Substitutions in a minibinder against the transcription elongation factor GreAB

A leucine in a surface loop marked the modelled binding site on GreAB, a transcription elongation factor from Bacteroidota, where it lay against two helices of a 69-residue minibinder. All structures and binding outcomes described here were predicted by computation, and none was measured.

Target sequence: MKPVISNSDYTTLKSLIVNCPQHLKTKEIGQLMDELNKAEVVTDKKLGNDVIKINSLFEAEDMSSKKKWKLMLTLPGEANLKEQKISVFSPLGVALIGFKKGMTIQWALPGGMKKIRIVDVVNE

Starting binder: SEKKTLELIEIAKQTQKIIDGIDDLDEKEDVINEIFAKARKAYSPKYTLTINILRAPLIDRVVMERLNQ

Predicted structure:
Amino acid sequence: MKPVISNSDYTTLKSLIVNCPQHLKTKEIGQLMDELNKAEVVTDKKLGNDVIKINSLFEAEDMSSKKKWKLMLTLPGEANLKEQKISVFSPLGVALIGFKKGMTIQWALPGGMKKIRIVDVVNE
Amino acid sequence: SEKKTLELIEIAKQTQKIIDGIDDLDEKEDVINEIFAKARKAYSPKYTLTINILRAPLIDRVVMERLNQ
């Protein structure tokens, strides 16, 4: 399963990773690099409005606990508790970027193996 | 330089230790922001990306902690 990423997000994310000092390249940044290398890159107009991208508001469900989370995906400098913004470099952000409503994603997160369902995506 | 980046990494590690002793999530965020605002003033603008990348996981964890309550 490969993510679908807009041209603008691809360029932004590649630039962030290239400019990231080697000491800062976490496991999550490495995973994001791998996902970008696999990604189907499309023009901004061709990206479906149900696909999670930078600045998407999305709802996700942990399928084991049934907890639902409503979050905005943001650039690292914009992460914020009061607005429930997590960075694209977070474990959840890396896992969900480029995937769409109705998909279930499985991978290892800090709390163990998780199945996460994308319940809703809101893009402007 | 590599020395400045290692200093910033240490600041981030100590920030995690400090906020581990705080129960209130809004206070955790305030402490993180205060420390990283000082770092932004103390280091040249060329370290802004490094500072943002180091701050992000601290905030991301606090957001996820709130969501899991």
């Amino acid at each position: 399963m490969k993510p679908v990423i807009s041209n603008s997000d691809y360029t932004t994310l590649k630039s962030l990773i290239v400019n990231c000092p080697q000491h800062l390249k976490t496991k999550e940044i490495g995973q994001l690099m791998d996902e970008l290398n696999k990604a189907e890159v499309v023009t901004d107009k061709k990206l479906g409005n149900d696909v999670i991208k930078i600045n998407s508001l999305f709802e996700a469900e942990d399928m084991s606990s049934k907890k639902k989370w409503k979050l905005m995906l943001t650039l690292p400098g914009e992460a914020n508790l009061k607005e429930q913004k997590i960075s694209v470099f977070s474990p959840l952000g890396v896992a969900l970027i480029g995937f769409k409503k109705g998909m279930t994603i499985q991978w290892a997160l800090p709390g163990g193996m998780k199945k996460i369902r994308i319940v809703d995506v809101v893009n402007e | 330089s590599e020395k400045k980046t290692l200093e910033l990494i240490e600041i981030a590690k100590q920030t995690q230790k400090i906020i581990d002793g705080i129960d209130d999530l809004d206070e955790k965020e305030d402490v993180i922001n205060e420390i990283f605002a000082k770092a932004r003033k103390a280091y040249s603008p060329k370290y802004t990306l490094t500072i943002n990348i180091l701050r992000a996981p601290l905030i991301d964890r606090v957001v996820m902690e709130r969501l899991n309550q």

That leucine, target L81, met E29 on binder helix 2 and V62, V63 and R66 on helix 3. Along helix 3, I53 rested against target C20, L24 and F89, D60 hydrogen-bonded to target S87, and M64 and L67 reached target W69. Helix 1 covered target H23. Each mutant was made from, and compared with, the best design so far, called the parent.

V63I+R66K left predicted binding essentially unchanged. Binder I63 added target N80 to the valine's contacts, and K66 hydrogen-bonded to target Q84, but binder D60 lost part of its hold on target I86 and S87. These changes may have cancelled out, and the parent was kept.

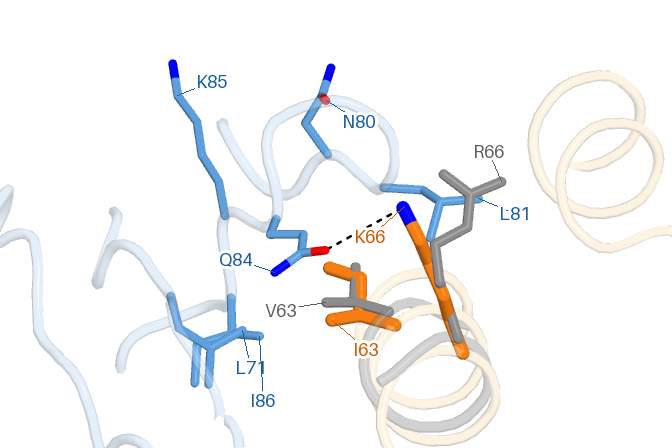
V63I+R66K near target N80, L81, Q84 and I86, with old side chains gray, new ones orange and target residues blue. Each close-up shows one of several predicted models, with close polar atoms joined by dashes; a bond that most other predictions lack is treated as absent in the text.

L49P+V63L pushed predicted binding sharply downward. Binder position 49 lost target N19, position 63 lost target Q84, and the binder shifted, taking helix 1 off target H23. Proline lacks a backbone amide hydrogen and may have disturbed helix 3, although its effect was not isolated.

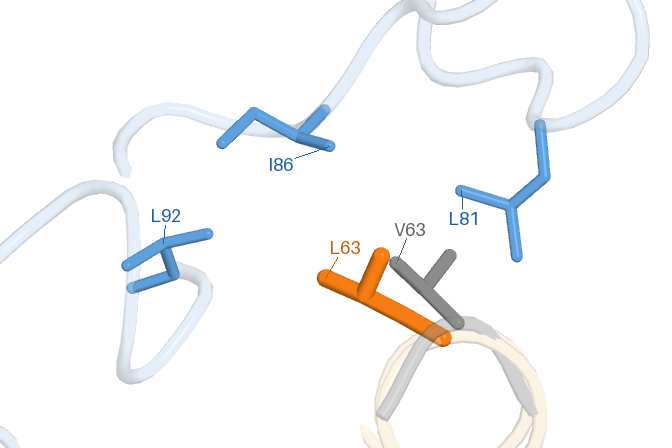
V63L near target L81, I86 and L92, with the old binder laid onto the new pose.

E29Q+I59W made the binder stick far less tightly in the model. Binder E29 had held target L81, and I59 had lain against target A79 and N80, but the mutant could not be placed reliably. Tryptophan may have been too bulky beside this loop.

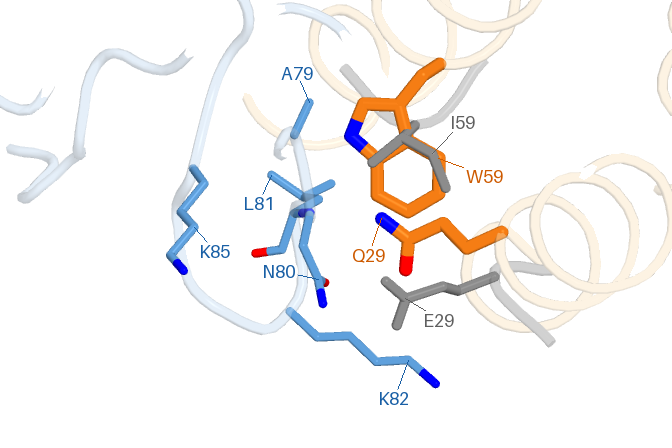
E29Q+I59W beside target A79, N80, L81 and K82.

The I35V+L67I form was predicted to grip the target more tightly and became the parent. Binder position 35, in helix 2, had no steady target contact before or after, and I67 touched target W69 and L71 as the leucine had. The contacts did not explain the gain.

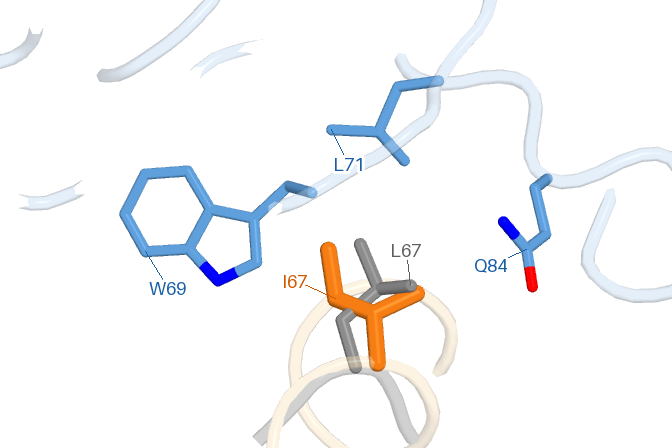
L67I with target W69, L71 and Q84.

L49Y+N68K left computed binding about the same and was not retained. Binder Y49 reached beyond target N19 to L16 and C20, hydrogen-bonding to the L16 backbone. Binder K68 kept the backbone bond to target K67 but lost the asparagine's bond to target W69, possibly offsetting that gain.

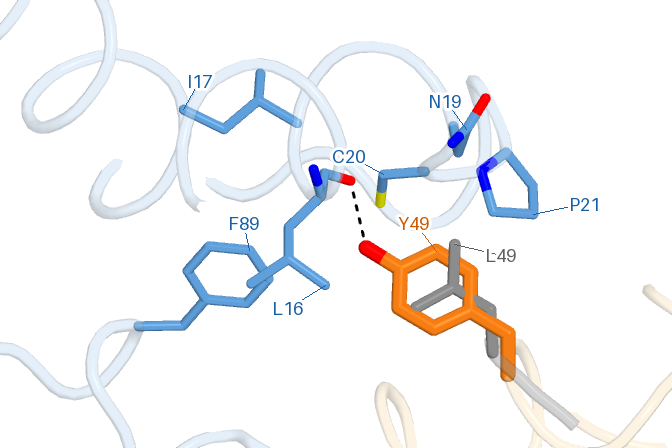
L49Y with target L16, N19 and C20.

I53P+I59Q drove predicted binding steeply down. The binder's isoleucines had covered target C20, L24 and F89 and target A79 and N80, respectively, and no dependable arrangement emerged without them. A proline within helix 3 plausibly cost both hydrophobic contact and helical regularity.

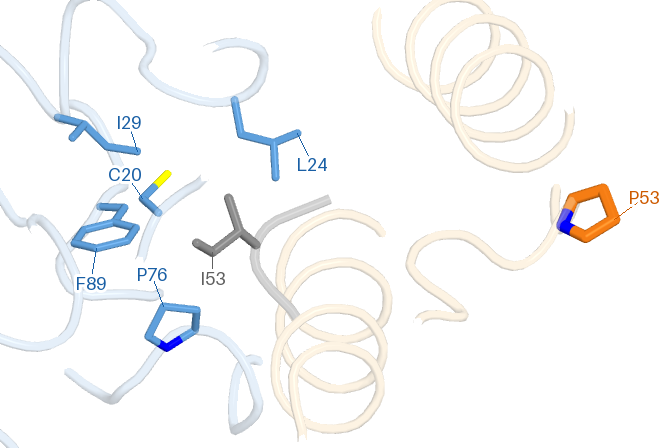
I53P near target C20, L24 and F89, with the mutant laid onto the parent's pose.

With L25A+V63R, the binder was expected to stick much less tightly, and its position became uncertain. Binder L25 had only grazed target L81, whereas V63 had sat among target L81, Q84 and I86. A long, charged arginine in that largely nonpolar space seemed the likelier cause.

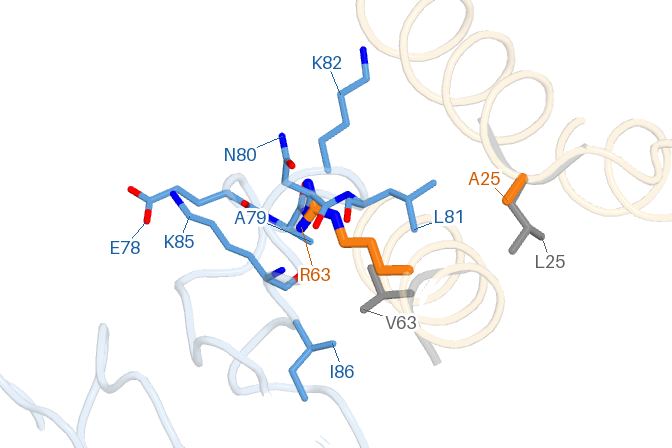
L25A+V63R near target L81 and I86, with the mutant laid onto the parent's pose.

The E29V+I59N form gripped far less tightly in the prediction. Binder V29 still touched target L81 but lost the hydrogen bond to its backbone, and N59 traded target A79 and N80 for L81. The binder shifted, and its D60 lost the bond to the target S87 backbone.

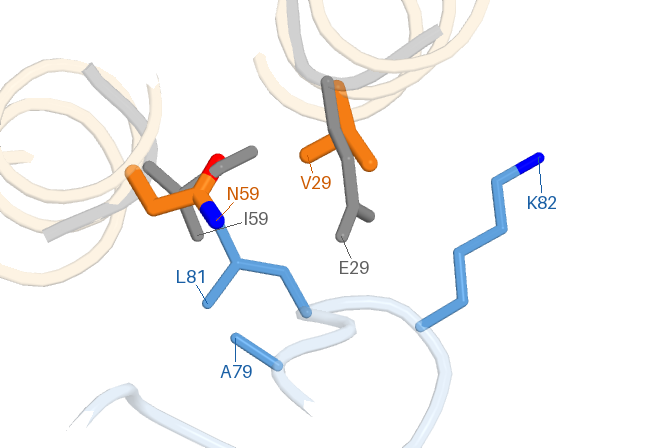
E29V+I59N near target A79, L81 and K82, with the old binder laid onto the new pose.

E29R+D60Q greatly weakened predicted binding. Binder R29 stayed against target L81 without bonding to its backbone, and Q60 exchanged the aspartate's bonds to target S87 for bonds to S90 and the L92 backbone. The new hydrogen bonds apparently did not make up for the old ones.

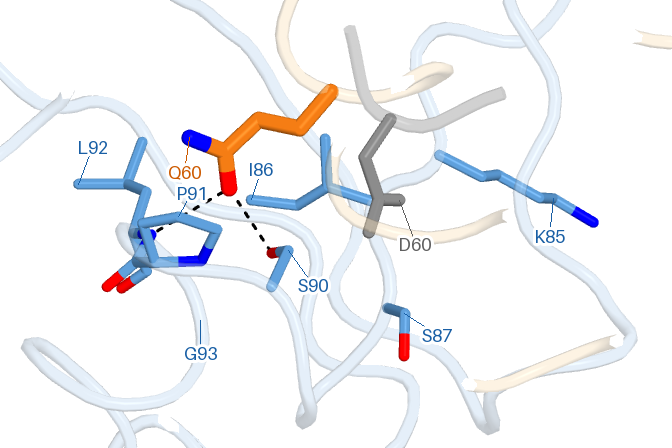
D60Q with target I86, S87, S90 and L92.

E2A+D60P sent modelled binding far downward, leaving no reliable complex. Binder E2 had touched target H23, and D60 had bonded to both the side chain and backbone of target S87. Proline could not supply those bonds and may also have bent helix 3.

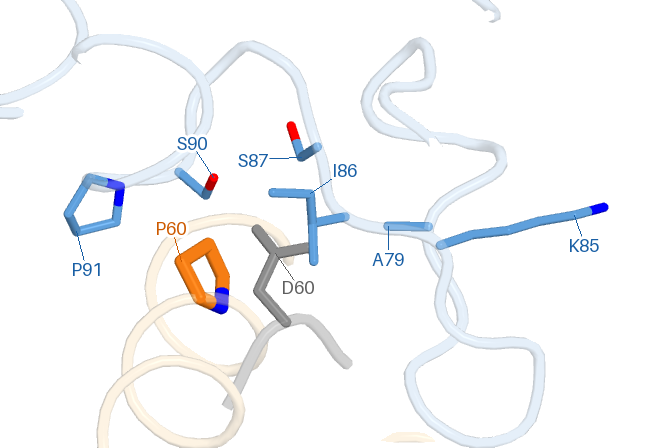
D60P with target I86, S87 and S90.

L25Y+A56G was predicted to make the binder stick less tightly. Binder Y25, like the leucine, only brushed target L81, while G56 reduced the alanine's packing against target P76 to a faint touch on P76 and A79. Losing the methyl group may have loosened both the fit and the helix.

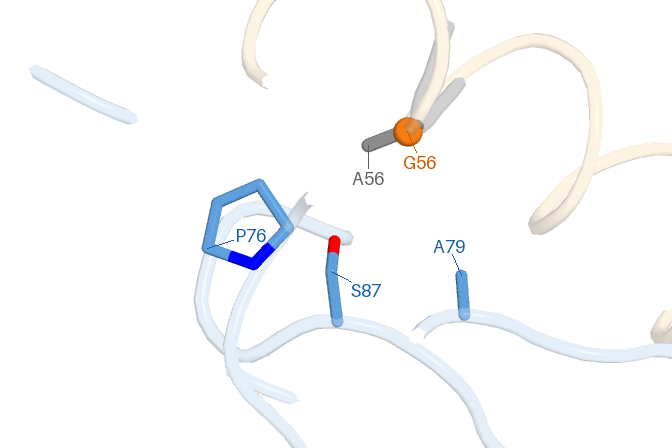
A56G with target P76, A79 and S87.

The D60R+N68Y form had a much weaker computed grip and no well-defined placement. Binder D60 had bonded to target S87, and N68 to target K67 and W69. Replacing a short acid with a long base probably disrupted the S87 site, though the tyrosine may have contributed.

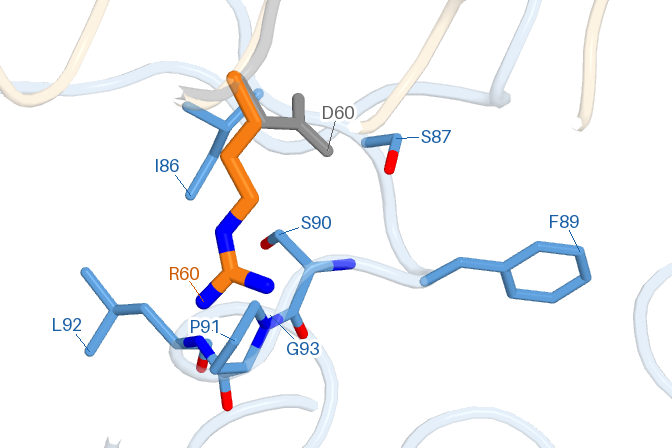
D60R near target I86, S87 and S90, with the mutant laid onto the parent's pose.

E29D+P57R strengthened predicted binding and was carried forward. Binder D29 gave up the bond to the target L81 backbone but formed a salt bridge with target K82, as did binder D26. Binder R57 bonded to the target L24 backbone, where proline had made no steady contact. Charge pairing, a more regular helix 3 or both could have accounted for the gain.

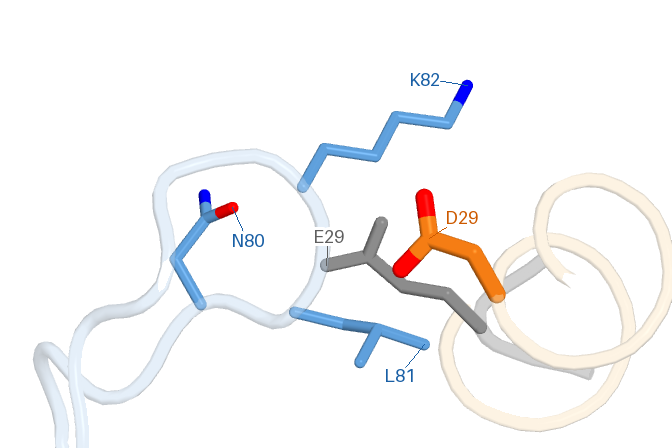
E29D with target N80, L81 and K82.

V63I+M64E pushed predicted binding upward and gave the next parent. Binder V63 had by then packed only against target I86, whereas I63 also reached L71, L81 and Q84. Binder E64 kept the methionine's contact with target L92, bonded to its backbone and added target P91 and W107. V63I had earlier been part of a neutral pair, hinting at a role for E64, but the parents differed.

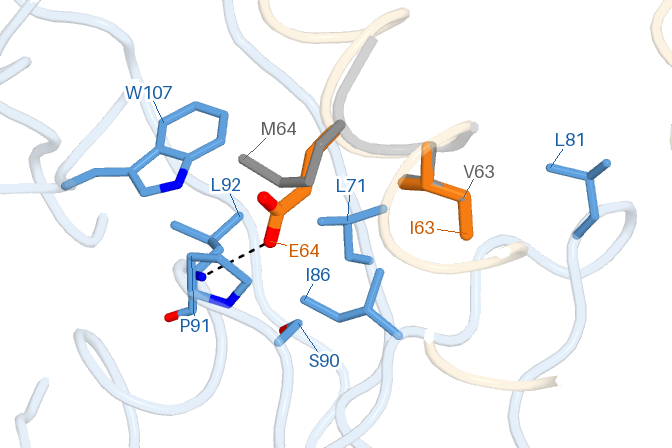
V63I+M64E with target L71, L81, I86, P91, L92 and W107.

I53L+E64D made the modelled binder stick less tightly. Binder L53 met the same target residues as the isoleucine, but D64 lost target P91 and L92, keeping only W107. The shorter acid presumably could not reach the L92 backbone.

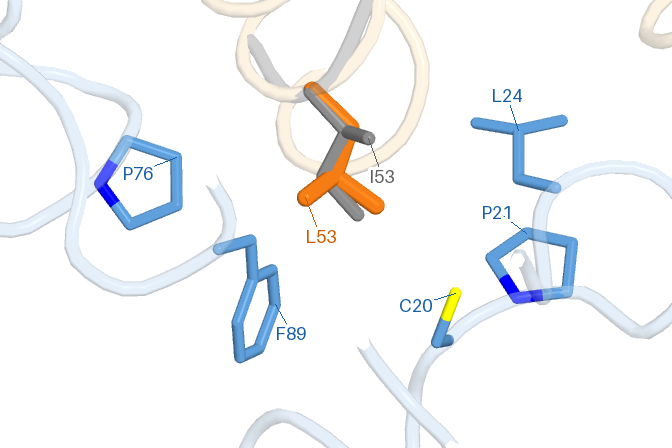
I53L with target C20, L24, P76 and F89.

The K28R+R57M form was predicted to grip about as tightly, and the parent stood. Binder R28 lost a marginal contact with target L81, and M57 merely skimmed target L24 and T26. The arginine's bond to the L24 backbone therefore appeared dispensable.

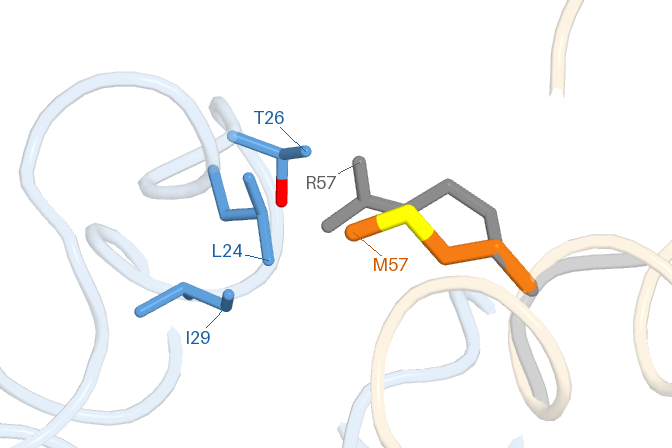
R57M with target L24, T26 and I29.

A37K+I67L left expected binding much as it was and was not adopted. Binder position 37 stayed clear of the target, and L67 touched target W69 and W107 as the isoleucine had. This aromatic patch seemed to accept either isomer.

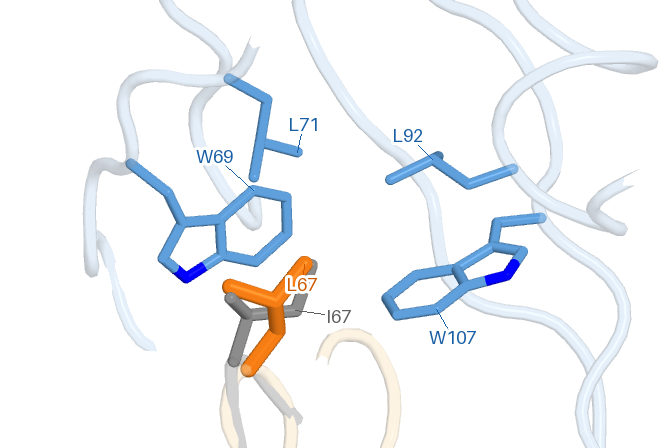
I67L with target W69, L71, L92 and W107.

I53W+R57Y moved computed binding downward. Binder W53 added target L16 and I29 to the isoleucine's contacts, but Y57 lost the bond to target L24. Binder L49 and E64 also lost their packing against target N19 and L92, respectively, suggesting that the added bulk unsettled helix 3.

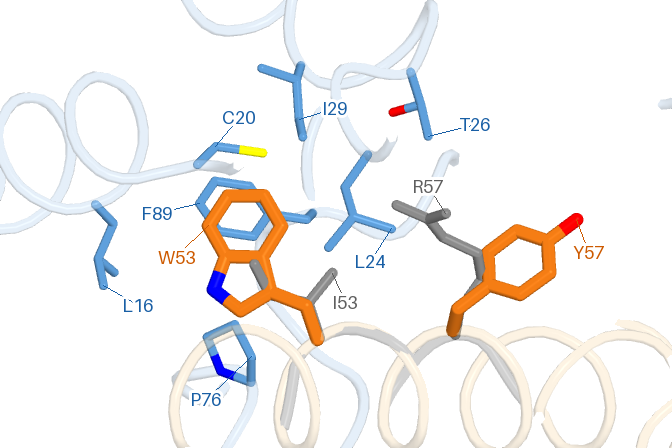
I53W+R57Y with target L16, C20, L24, I29 and F89.

The best design carried E29D+I35V+P57R+V63I+M64E+L67I. It was predicted to bind far better than the starting binder, with a confidently modelled interface.

Final binder: SEKKTLELIEIAKQTQKIIDGIDDLDEKDDVINEVFAKARKAYSPKYTLTINILRARLIDRVIEERINQ

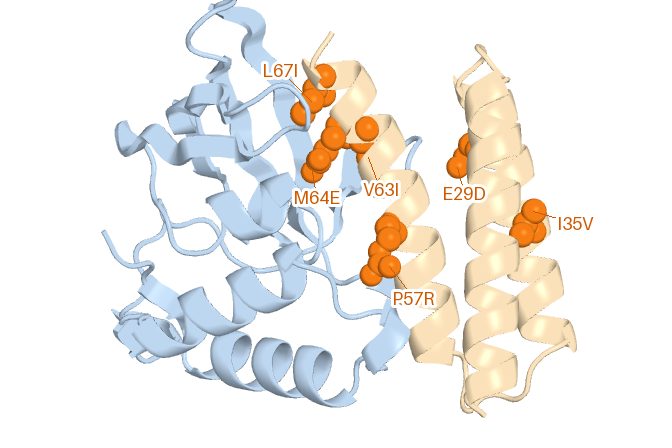
The final complex, with the target pale blue, the binder pale orange and side chains that differ from the start as orange spheres.

Overall, the predictions favored an unbroken helix 3 bearing modestly sized hydrophobic side chains: I53 against target C20, L24, P76 and F89, A56 against target P76, I59 and I63 around target L81, and isoleucine or leucine at 67 against target W69 and W107. They also favored acids of suitable reach, with binder D60 bonding to target S87, E64 to the target L92 backbone, and D26 and D29 on helix 2 pairing with target K82. Binder position 57 accepted arginine or methionine.

Because substitutions came in pairs, the liabilities of single residues remained inferences. The predictions disfavored designs that introduced proline or glycine into helix 3, replaced I53, I59 or D60, put arginine at 63 or shortened the acid at 64. Extra contact from a larger side chain did not by itself ensure tighter predicted binding.